# Mutating a nanobody against a DUF1579 domain-containing protein

The target, a DUF1579 domain-containing protein: MKTRSFLQSLFASLMLGSTALFAQEMPEMPKPQSEHKWLEQFVGEWQSEMECHMGPDQEPMKNKMTEKARSVGGFWLVSEGSGEAMGTPFTSILTLGYDPQKKKFIGTWVDSMMGKMWNYEGSLSDDQKTLTLNTEGPCPMQGGKICQFKEVITLQDKDHKTFTSSVKGEDGKWTTIMNAKSTRTK

The starting nanobody, numbered sequentially rather than by an antibody scheme: QVQLQESGGGLVQPGGSLRLSCAASGFTFSGWLLGWFRQAPGKEREFVAASNQYTGRTNYADSVKGRFTISTDNAKNTVYLQMNSLNSGDTAVYYCAALMLAPGGVKNSRSNIYWGQGTQVTVSS

The predicted pose of the binder on its target:
């Protein structure tokens, strides 16, 4: 007599989720964090000076610009600039924030001289004094080829900052195209 | 290598006209602010006119408004200054300038502004 074996298996049914409800709610909106608060140090009014090269054997002229910077909700710095370039009136808006998911500073630059919005991504130095912002776009020095630009903002103390703009050349070296020193006026 | 060379200066009577030319090489005008400056003897170099090559907008010193016109010929890579109704106050060396536009502001440095050698304009009776 042969005994028949039945293939009866115990169903270890892991019934996950038939009674679990996936609630859809608004994600919790993060509060301003230290990076957002770091940007608040720039709130106020500033006067910037830079040397304008006037040609061979000419004394440089000092160009002046003003900035008015405000906080938007503790998340965003908005800085409005006003000045001149080659006798031409100049206005600008710099917007800066921080993206906690990317762990990067983010922002935009627009001005009265170009119809292009520049988009920044950047990082703060370990000593918390220097913000480096990276962007790319058409490069006049290279016939409109896409170049890398970087903007370096150094907060020297609560009332003094510097700003340096640079472009990456075809040789891979950075060339500084602007330096400014700024003093808080309010 | 960026180079600018002015021409078309000379002697002209009051009320006369001249057209200055600036031949550019080593770049094309897109992304540049192009301009004319002048310097009379013993005076600082002063702004005359500018043309923004992104927006097409022009700007003039008050002393030349309505008399001078800046223009470009991109095919010839040349900037012009048409000067009309000249007077003795317009006597100067005229310089062409080109300033590269970049993000983070429009600022001058040795790396983003270029100057021509100048051309003499003399307005004399």
């Amino acid at each position: 007599m042969k005994t028949r074996s039945f293939l009866q298996s115990l169903f270890a049914s892991l019934m996950l989720g038939s009674t679990a409800l996936f609630a859809q709610e608004m994600p919790e909106m993060p509060k301003p964090q230290s990076e957002h608060k770091w940007l608040e140090q720039f709130v106020g009014e500033w006067q910037s000076e830079m040397e304008c090269h006037m040609g061979p054997d000419q004394e440089p002229m000092k160009n002046k610009m003003t900035e008015k910077a405000r906080s938007v909700g503790g998340f965003w710095l908005v800085s409005e600039g006003s000045g001149e370039a080659m006798g031409t009136p100049f206005t600008s808006i710099l917007t800066l924030g921080y993206d906690p998911q990317k762990k990067k500073f983010i922002g935009t630059w627009v001005d009265s001289m170009m119809g292009k919005m520049w988009n920044y991504e950047g990082s703060l130095s370990d000593d918390q004094k220097t913000l480096t912002l990276n962007t790319e776009g058409p490069c006049p020095m290279q016939g409109g080829k896409i170049c890398q630009f970087k903007e370096v903002i150094t907060l020297q103390d609560k009332d003094h900052k510097t700003f340096t703009s640079s472009v990456k050349g075809e040789d891979g070296k950075w060339t500084t195209i602007m330096n400014a020193k700024s003093t808080r006026t309010k | 290598q960026v180079q600018l060379q002015e021409s078309g200066g000379g002697l002209v009577q009051p009320g006369g006209s001249l057209r200055l030319s600036c031949a550019a090489s080593g770049f094309t005008f897109s992304g540049w602010l192009l301009g004319w400056f002048r310097q009379a003897p013993g005076k600082e170099r002063e702004f005359v006119a500018a043309s923004n090559q992104y927006t097409g907008r022009t700007n003039y010193a008050d002393s030349v408004k309505g008399r001078f016109t800046i223009s470009t010929d991109n095919a010839k890579n040349t900037v012009y200054l048409q000067m009309n109704s000249l007077n003795s106050g317009d006597t100067a060396v005229y310089y062409c300038a080109a300033l590269m536009l970049a993000p983070g502001g429009v600022k001058n440095s040795r790396s983003n502004i270029y100057w021509g050698q100048g051309t003499q304009v003399t307005v004399s009776s």

All structures and binding effects here come from computation, not measurement.

## Tyr54 to Trp and Tyr114 to Arg

The binder's Tyr54, in CDR2, rests against target Met114, while Tyr114, in CDR3, grazes target Met141. Think of this pair as a predicted upgrade to binding; both mutations are carried forward. Trp54 extends the contact to target Gly115 and Lys116, while Arg114 stays marginal. The larger ring may explain the gain, but neither mutation is tested alone.

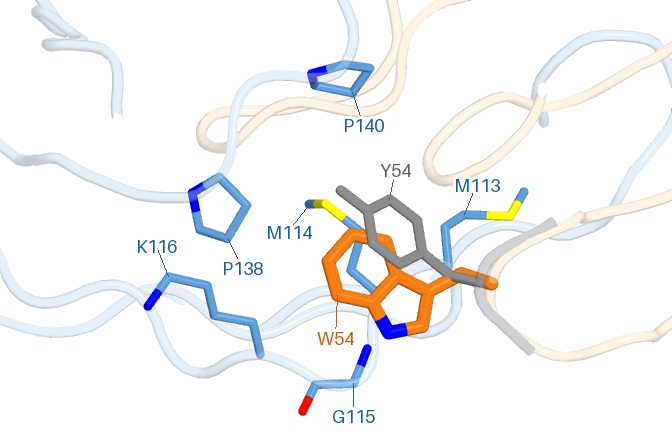
Tyr54 to Trp beside target Met114, Gly115 and Lys116, with the old side chain gray, the new one orange and target residues blue. In every panel, a dashed line is a polar contact in that particular model; the text goes by what most predictions agree on, which may be fewer bonds.

## Pro103 to Lys

Pro103, in CDR3, lies against target Trp118 and Phe149. The Lys variant is predicted to engage the target less strongly than the best design so far. Lys103 forms a salt bridge with target Glu151 and a hydrogen bond to Tyr120, but the binder's Gln39 and Arg45 lose their hydrogen bonds to target Gln58 and the Met54 backbone. The local gains apparently cannot cover those losses.

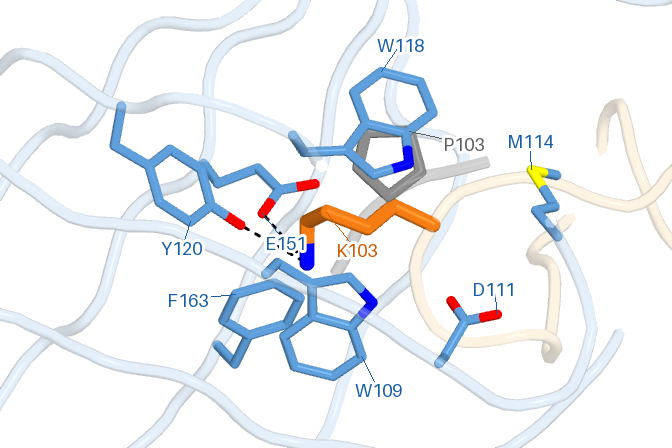
Pro103 to Lys among target Trp109, Trp118, Tyr120 and Glu151.

## Pro103 to Thr

Threonine replaces the same proline beside target Trp118 and Phe149. In the model, this renders the binder less sticky. Both aromatic contacts survive, but the pose shifts and the same framework hydrogen bonds disappear. Both replacements suggest that proline's rigidity helps position the loop.

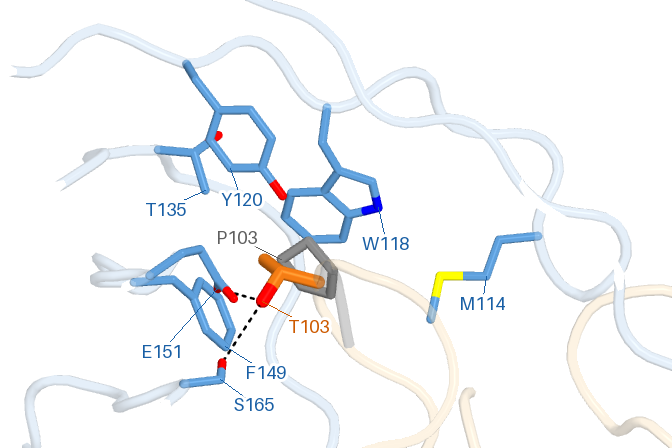
Pro103 to Thr near target Trp118 and Phe149.

## Ala97 to Gln

Ala97, at the base of CDR3, just reaches target Met86. Against the best design so far, predicted binding is about a tie, so alanine stays. Gln97 lies against target Met54 and Met86; the cost of burying a polar amide may offset that extra packing.

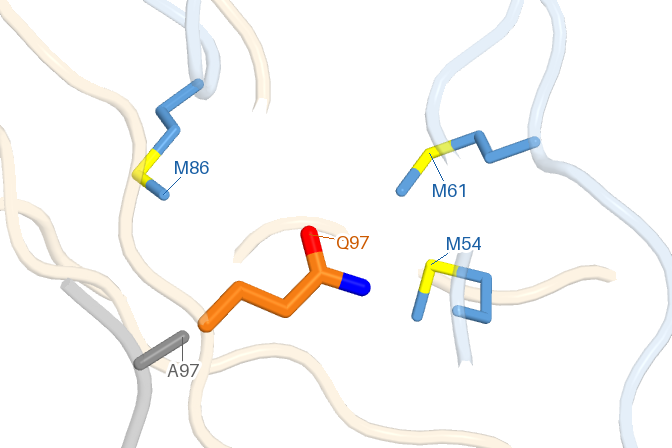
Ala97 to Gln near target Met54, Met61 and Met86.

## Leu33 to Tyr and Thr55 to Phe

Leu33, in CDR1, contacts target Ala85 and Met86; Thr55, in CDR2, skims target Ser112 and Met113. For this variant, predicted affinity falls sharply. No reliable bound arrangement emerges, so contacts cannot explain the loss or assign it to either mutation.

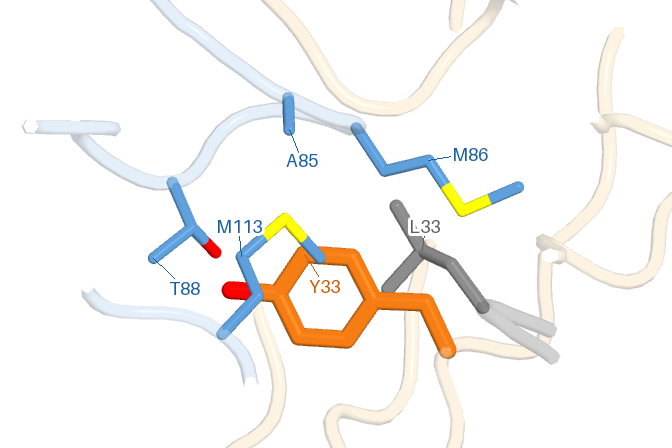
Leu33 to Tyr with target Ala85, Met86, Thr88 and Met113.

## Leu33 to Ile

This step changes only the binder's Leu33, next to target Ala85 and Met86. Think of it as a downgrade to modelled binding. Ile33 keeps target Met86 but trades Ala85 for Met113, and binder Met100 loses target Ile177. Branching nearer the backbone may fit this spot less well.

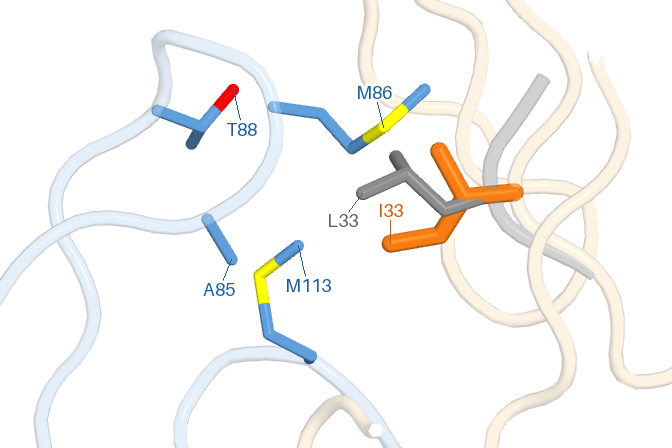
Leu33 to Ile beside target Ala85, Met86 and Met113.

## Leu33 to Phe

An aromatic ring now replaces the leucine facing target Ala85 and Met86. This variant is expected to engage the target far less strongly than the best design so far. Phe33 touches target Met86, Thr88 and Met113, while binder Leu101 loses Met113. The ring may crowd neighboring CDR3.

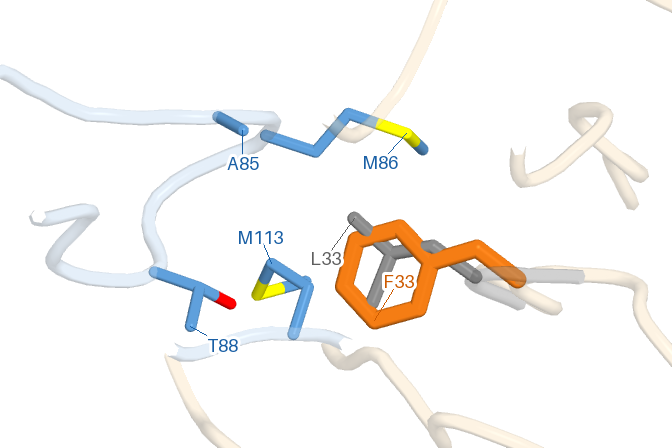
Leu33 to Phe beside target Met86, Thr88 and Met113.

## Asn112 to Ser

Asn112, in CDR3, leans on target Ile177. Serine renders the modelled binder stickier and is carried forward. Ser112 keeps the contact and adds a hydrogen bond to the Ile177 backbone, while binder Met100 gains target Phe149. The short hydroxyl side chain probably suits this strand better than the longer amide.

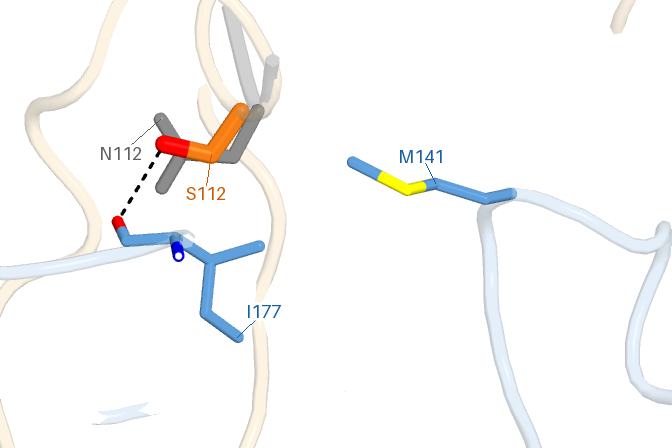
Asn112 to Ser near target Met141 and Ile177.

## Leu34 to Ala and Leu99 to Tyr

Leu34, in CDR1, only brushes target Met86, whereas Leu99, in CDR3, sits against it. In predicted binding, the advantage goes to the best design so far, by a wide margin. Tyr99 adds target Met61, but framework contacts with target Met54 and Gln58 are lost. Added bulk at 99 or a cavity at 34 could be responsible.

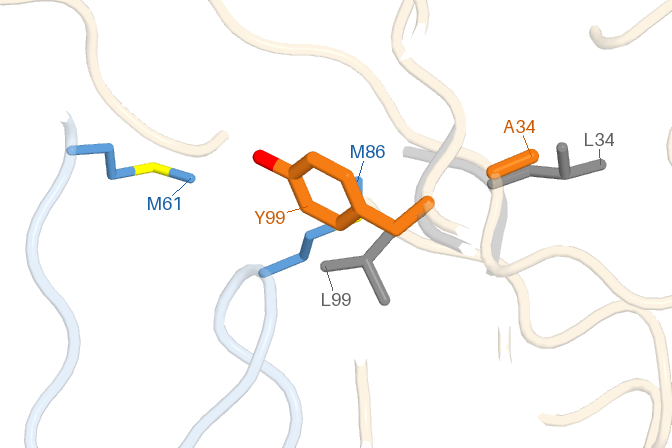
Leu99 to Tyr and Leu34 to Ala with target Met61 and Met86.

## Met100 to Pro and Lys107 to Arg

In CDR3, Met100 spans target Pro140, Met141, Phe149 and Ile177, and Lys107 also touches Ile177. For this variant, computed affinity falls. Pro100 retains only Met141, Arg107 moves to target Met50, Met65 and Met178, and binder Asn108 loses its backbone pairing with target His53 and Ile177. Either mutation might reshape the loop.

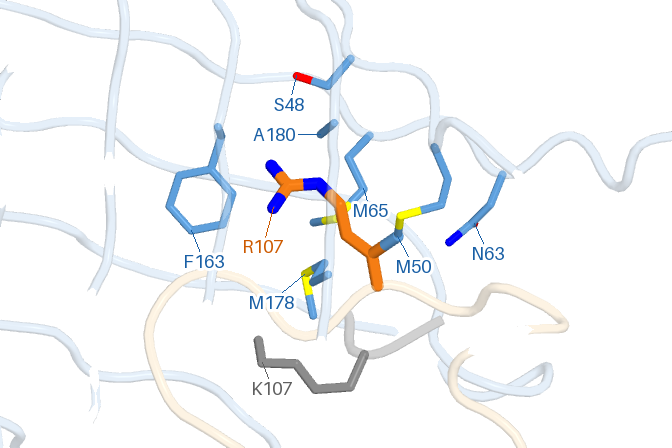
Lys107 to Arg near target Met50, Met65 and Met178, with the old binder laid onto the new pose.

## Trp32 to Leu and Ala102 to Val

Trp32, in CDR1, covers target Pro140 and Met141; Ala102, in CDR3, meets target Phe149. Think of the pair as a large predicted downgrade. Both new residues keep those partners, but framework contacts with target Met54 and Gln58 drop away. The local contacts do not reveal which mutation is responsible.

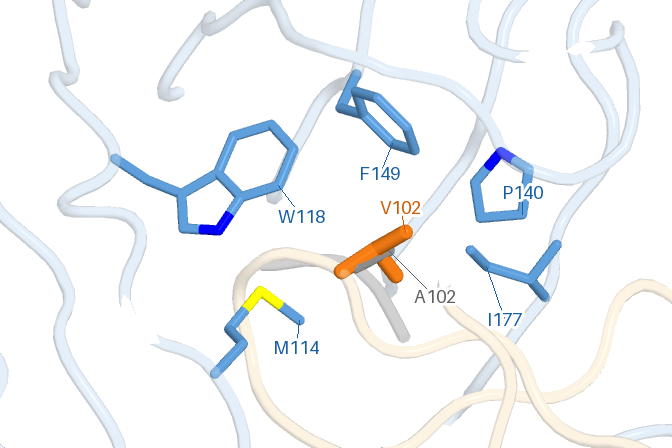
Ala102 to Val near target Trp118, Pro140 and Phe149.

## Ala98 to Val

Ala98, in CDR3, hardly contacts target Met86. The Val variant is predicted to engage the target far more weakly than the best design so far. Val98 remains peripheral, yet binder Leu101 loses target Met113 and binder Val106 loses target Phe90. Extra bulk at the loop's base may disturb it from within.

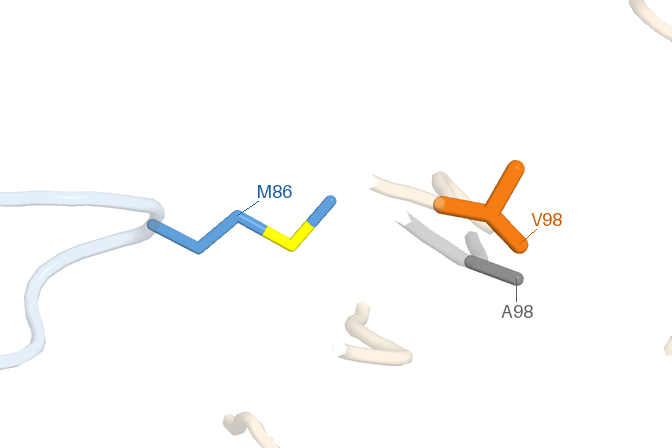
Ala98 to Val with target Met86.

## Asn108 to Gly

Asn108, in CDR3, nestles against target Met50 and Cys52 and pairs its backbone with target His53 and Ile177. In the model, glycine renders the binder much less sticky. Only glancing contacts remain at this position. Losing the side chain and freeing the backbone probably undoes an anchor.

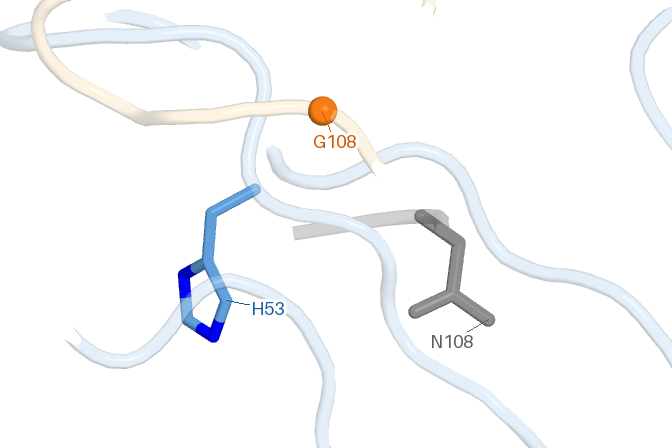
Asn108 to Gly near target His53, with the old binder laid onto the new pose.

## Trp32 to Met and Ser109 to Ile

The binder's Trp32 touches target Pro140 and Met141; Ser109, in CDR3, hydrogen-bonds to the target backbone at Thr176 and Ile177. On predicted binding, the best design so far has a large advantage. The pose shifts, Met32 keeps only Pro140, and Ile109 moves to Met141. The missing hydroxyl is a plausible cause, though this step does not isolate it.

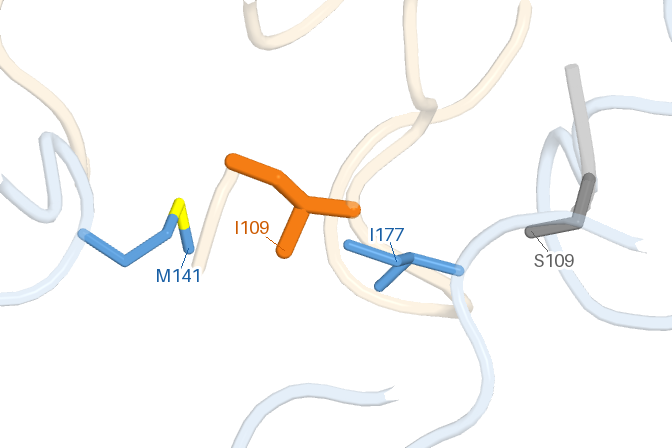
Ser109 to Ile near target Met141 and Ile177, with the old binder laid onto the new pose.

## Val106 to Ile and Ser109 to Phe

In CDR3, Val106 fits against target Met65, Ala85 and Phe90, while Ser109 holds target Thr176 and Ile177. For this variant, expected affinity falls steeply. In a shifted pose, Ile106 merely grazes Met65 and Phe109 lands on Ala85. Serine's lost hydrogen bonds may again matter, as may crowding at 106.

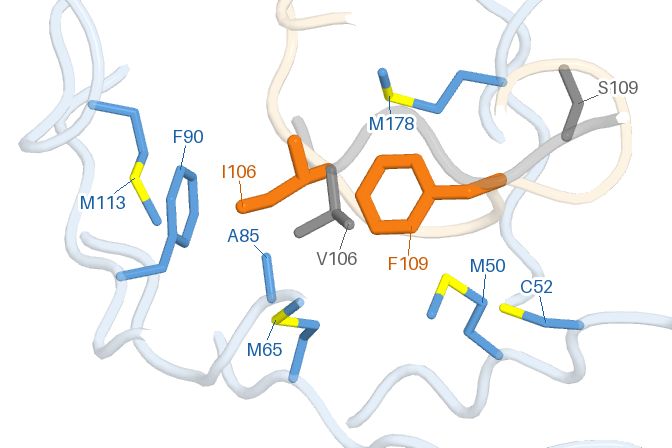
Val106 to Ile and Ser109 to Phe with target Met65, Ala85 and Phe90.

## Leu33 to Ile alongside Ser112

Isoleucine again replaces the leucine touching target Ala85 and Met86, now in a binder carrying Ser112. Think of it as roughly neutral for predicted binding; leucine stays. Ile33 contacts target Met113 instead. Its earlier penalty seems to depend on context, though the contacts do not show why.

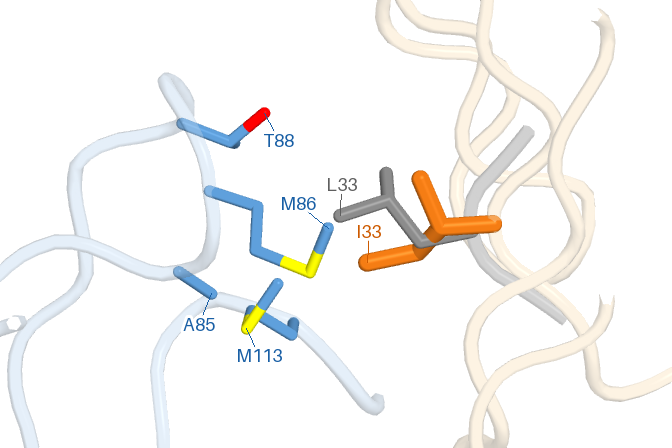
Leu33 to Ile with target Ala85, Met86 and Met113.

## Arg110 to Glu

Arg110, in CDR3, lies against target His53. The Glu variant is predicted to engage the target more strongly than the best design so far, and is kept. Glu110 still touches His53. Binder Trp32 and Asn108 gain hydrogen bonds to the backbones of target Pro140 and Glu51, respectively, although binder Gln39 loses its bond to target Gln58. A carboxylate may suit the histidine better, but no salt bridge appears.

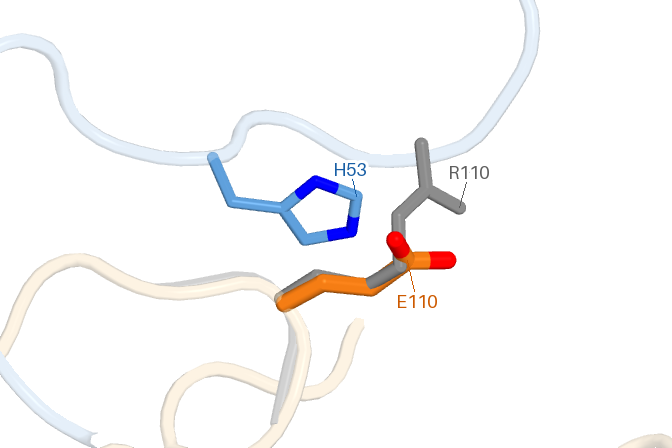
Arg110 to Glu beside target His53.

## The design with Trp54, Glu110, Ser112 and Arg114

The overall best design combines Tyr54 to Trp, Arg110 to Glu, Asn112 to Ser and Tyr114 to Arg. It is predicted to bind far better than the starting nanobody, with a confidently modelled interface.

Its sequence: QVQLQESGGGLVQPGGSLRLSCAASGFTFSGWLLGWFRQAPGKEREFVAASNQWTGRTNYADSVKGRFTISTDNAKNTVYLQMNSLNSGDTAVYYCAALMLAPGGVKNSESSIRWGQGTQVTVSS

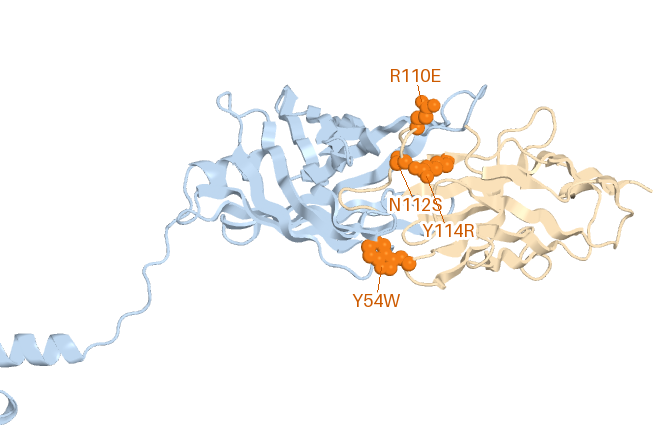
The whole final complex, with the target pale blue, the binder pale orange and side chains that differ from the start as orange spheres.

## What this target wants from a binder

The predictions favor a CDR3 that grips the target backbone through small polar residues: Asn108 between target His53 and Ile177, and Ser109 and Ser112 along the strand carrying Ile177. Beside target His53, they prefer glutamate to arginine at binder position 110.

Around that anchor, they favor fitted hydrophobic side chains: Leu33 and Leu99 on target Met86, Trp32 and Met100 on target Pro140 and Met141, Pro103 on target Trp118 and Phe149, Val106 on target Phe90, and Trp54 on target Met114. Of these positions, only 33 and 103 are tested individually.

They disfavor aromatics at binder position 33, added bulk at 98, lysine or threonine at 103, glycine at 108 and, on evidence from paired mutations, large hydrophobic residues at 109. Many weaker predictions also lose the hydrogen bond from binder Arg45 to the target's Met54 backbone, so weigh each new contact against what it disturbs elsewhere.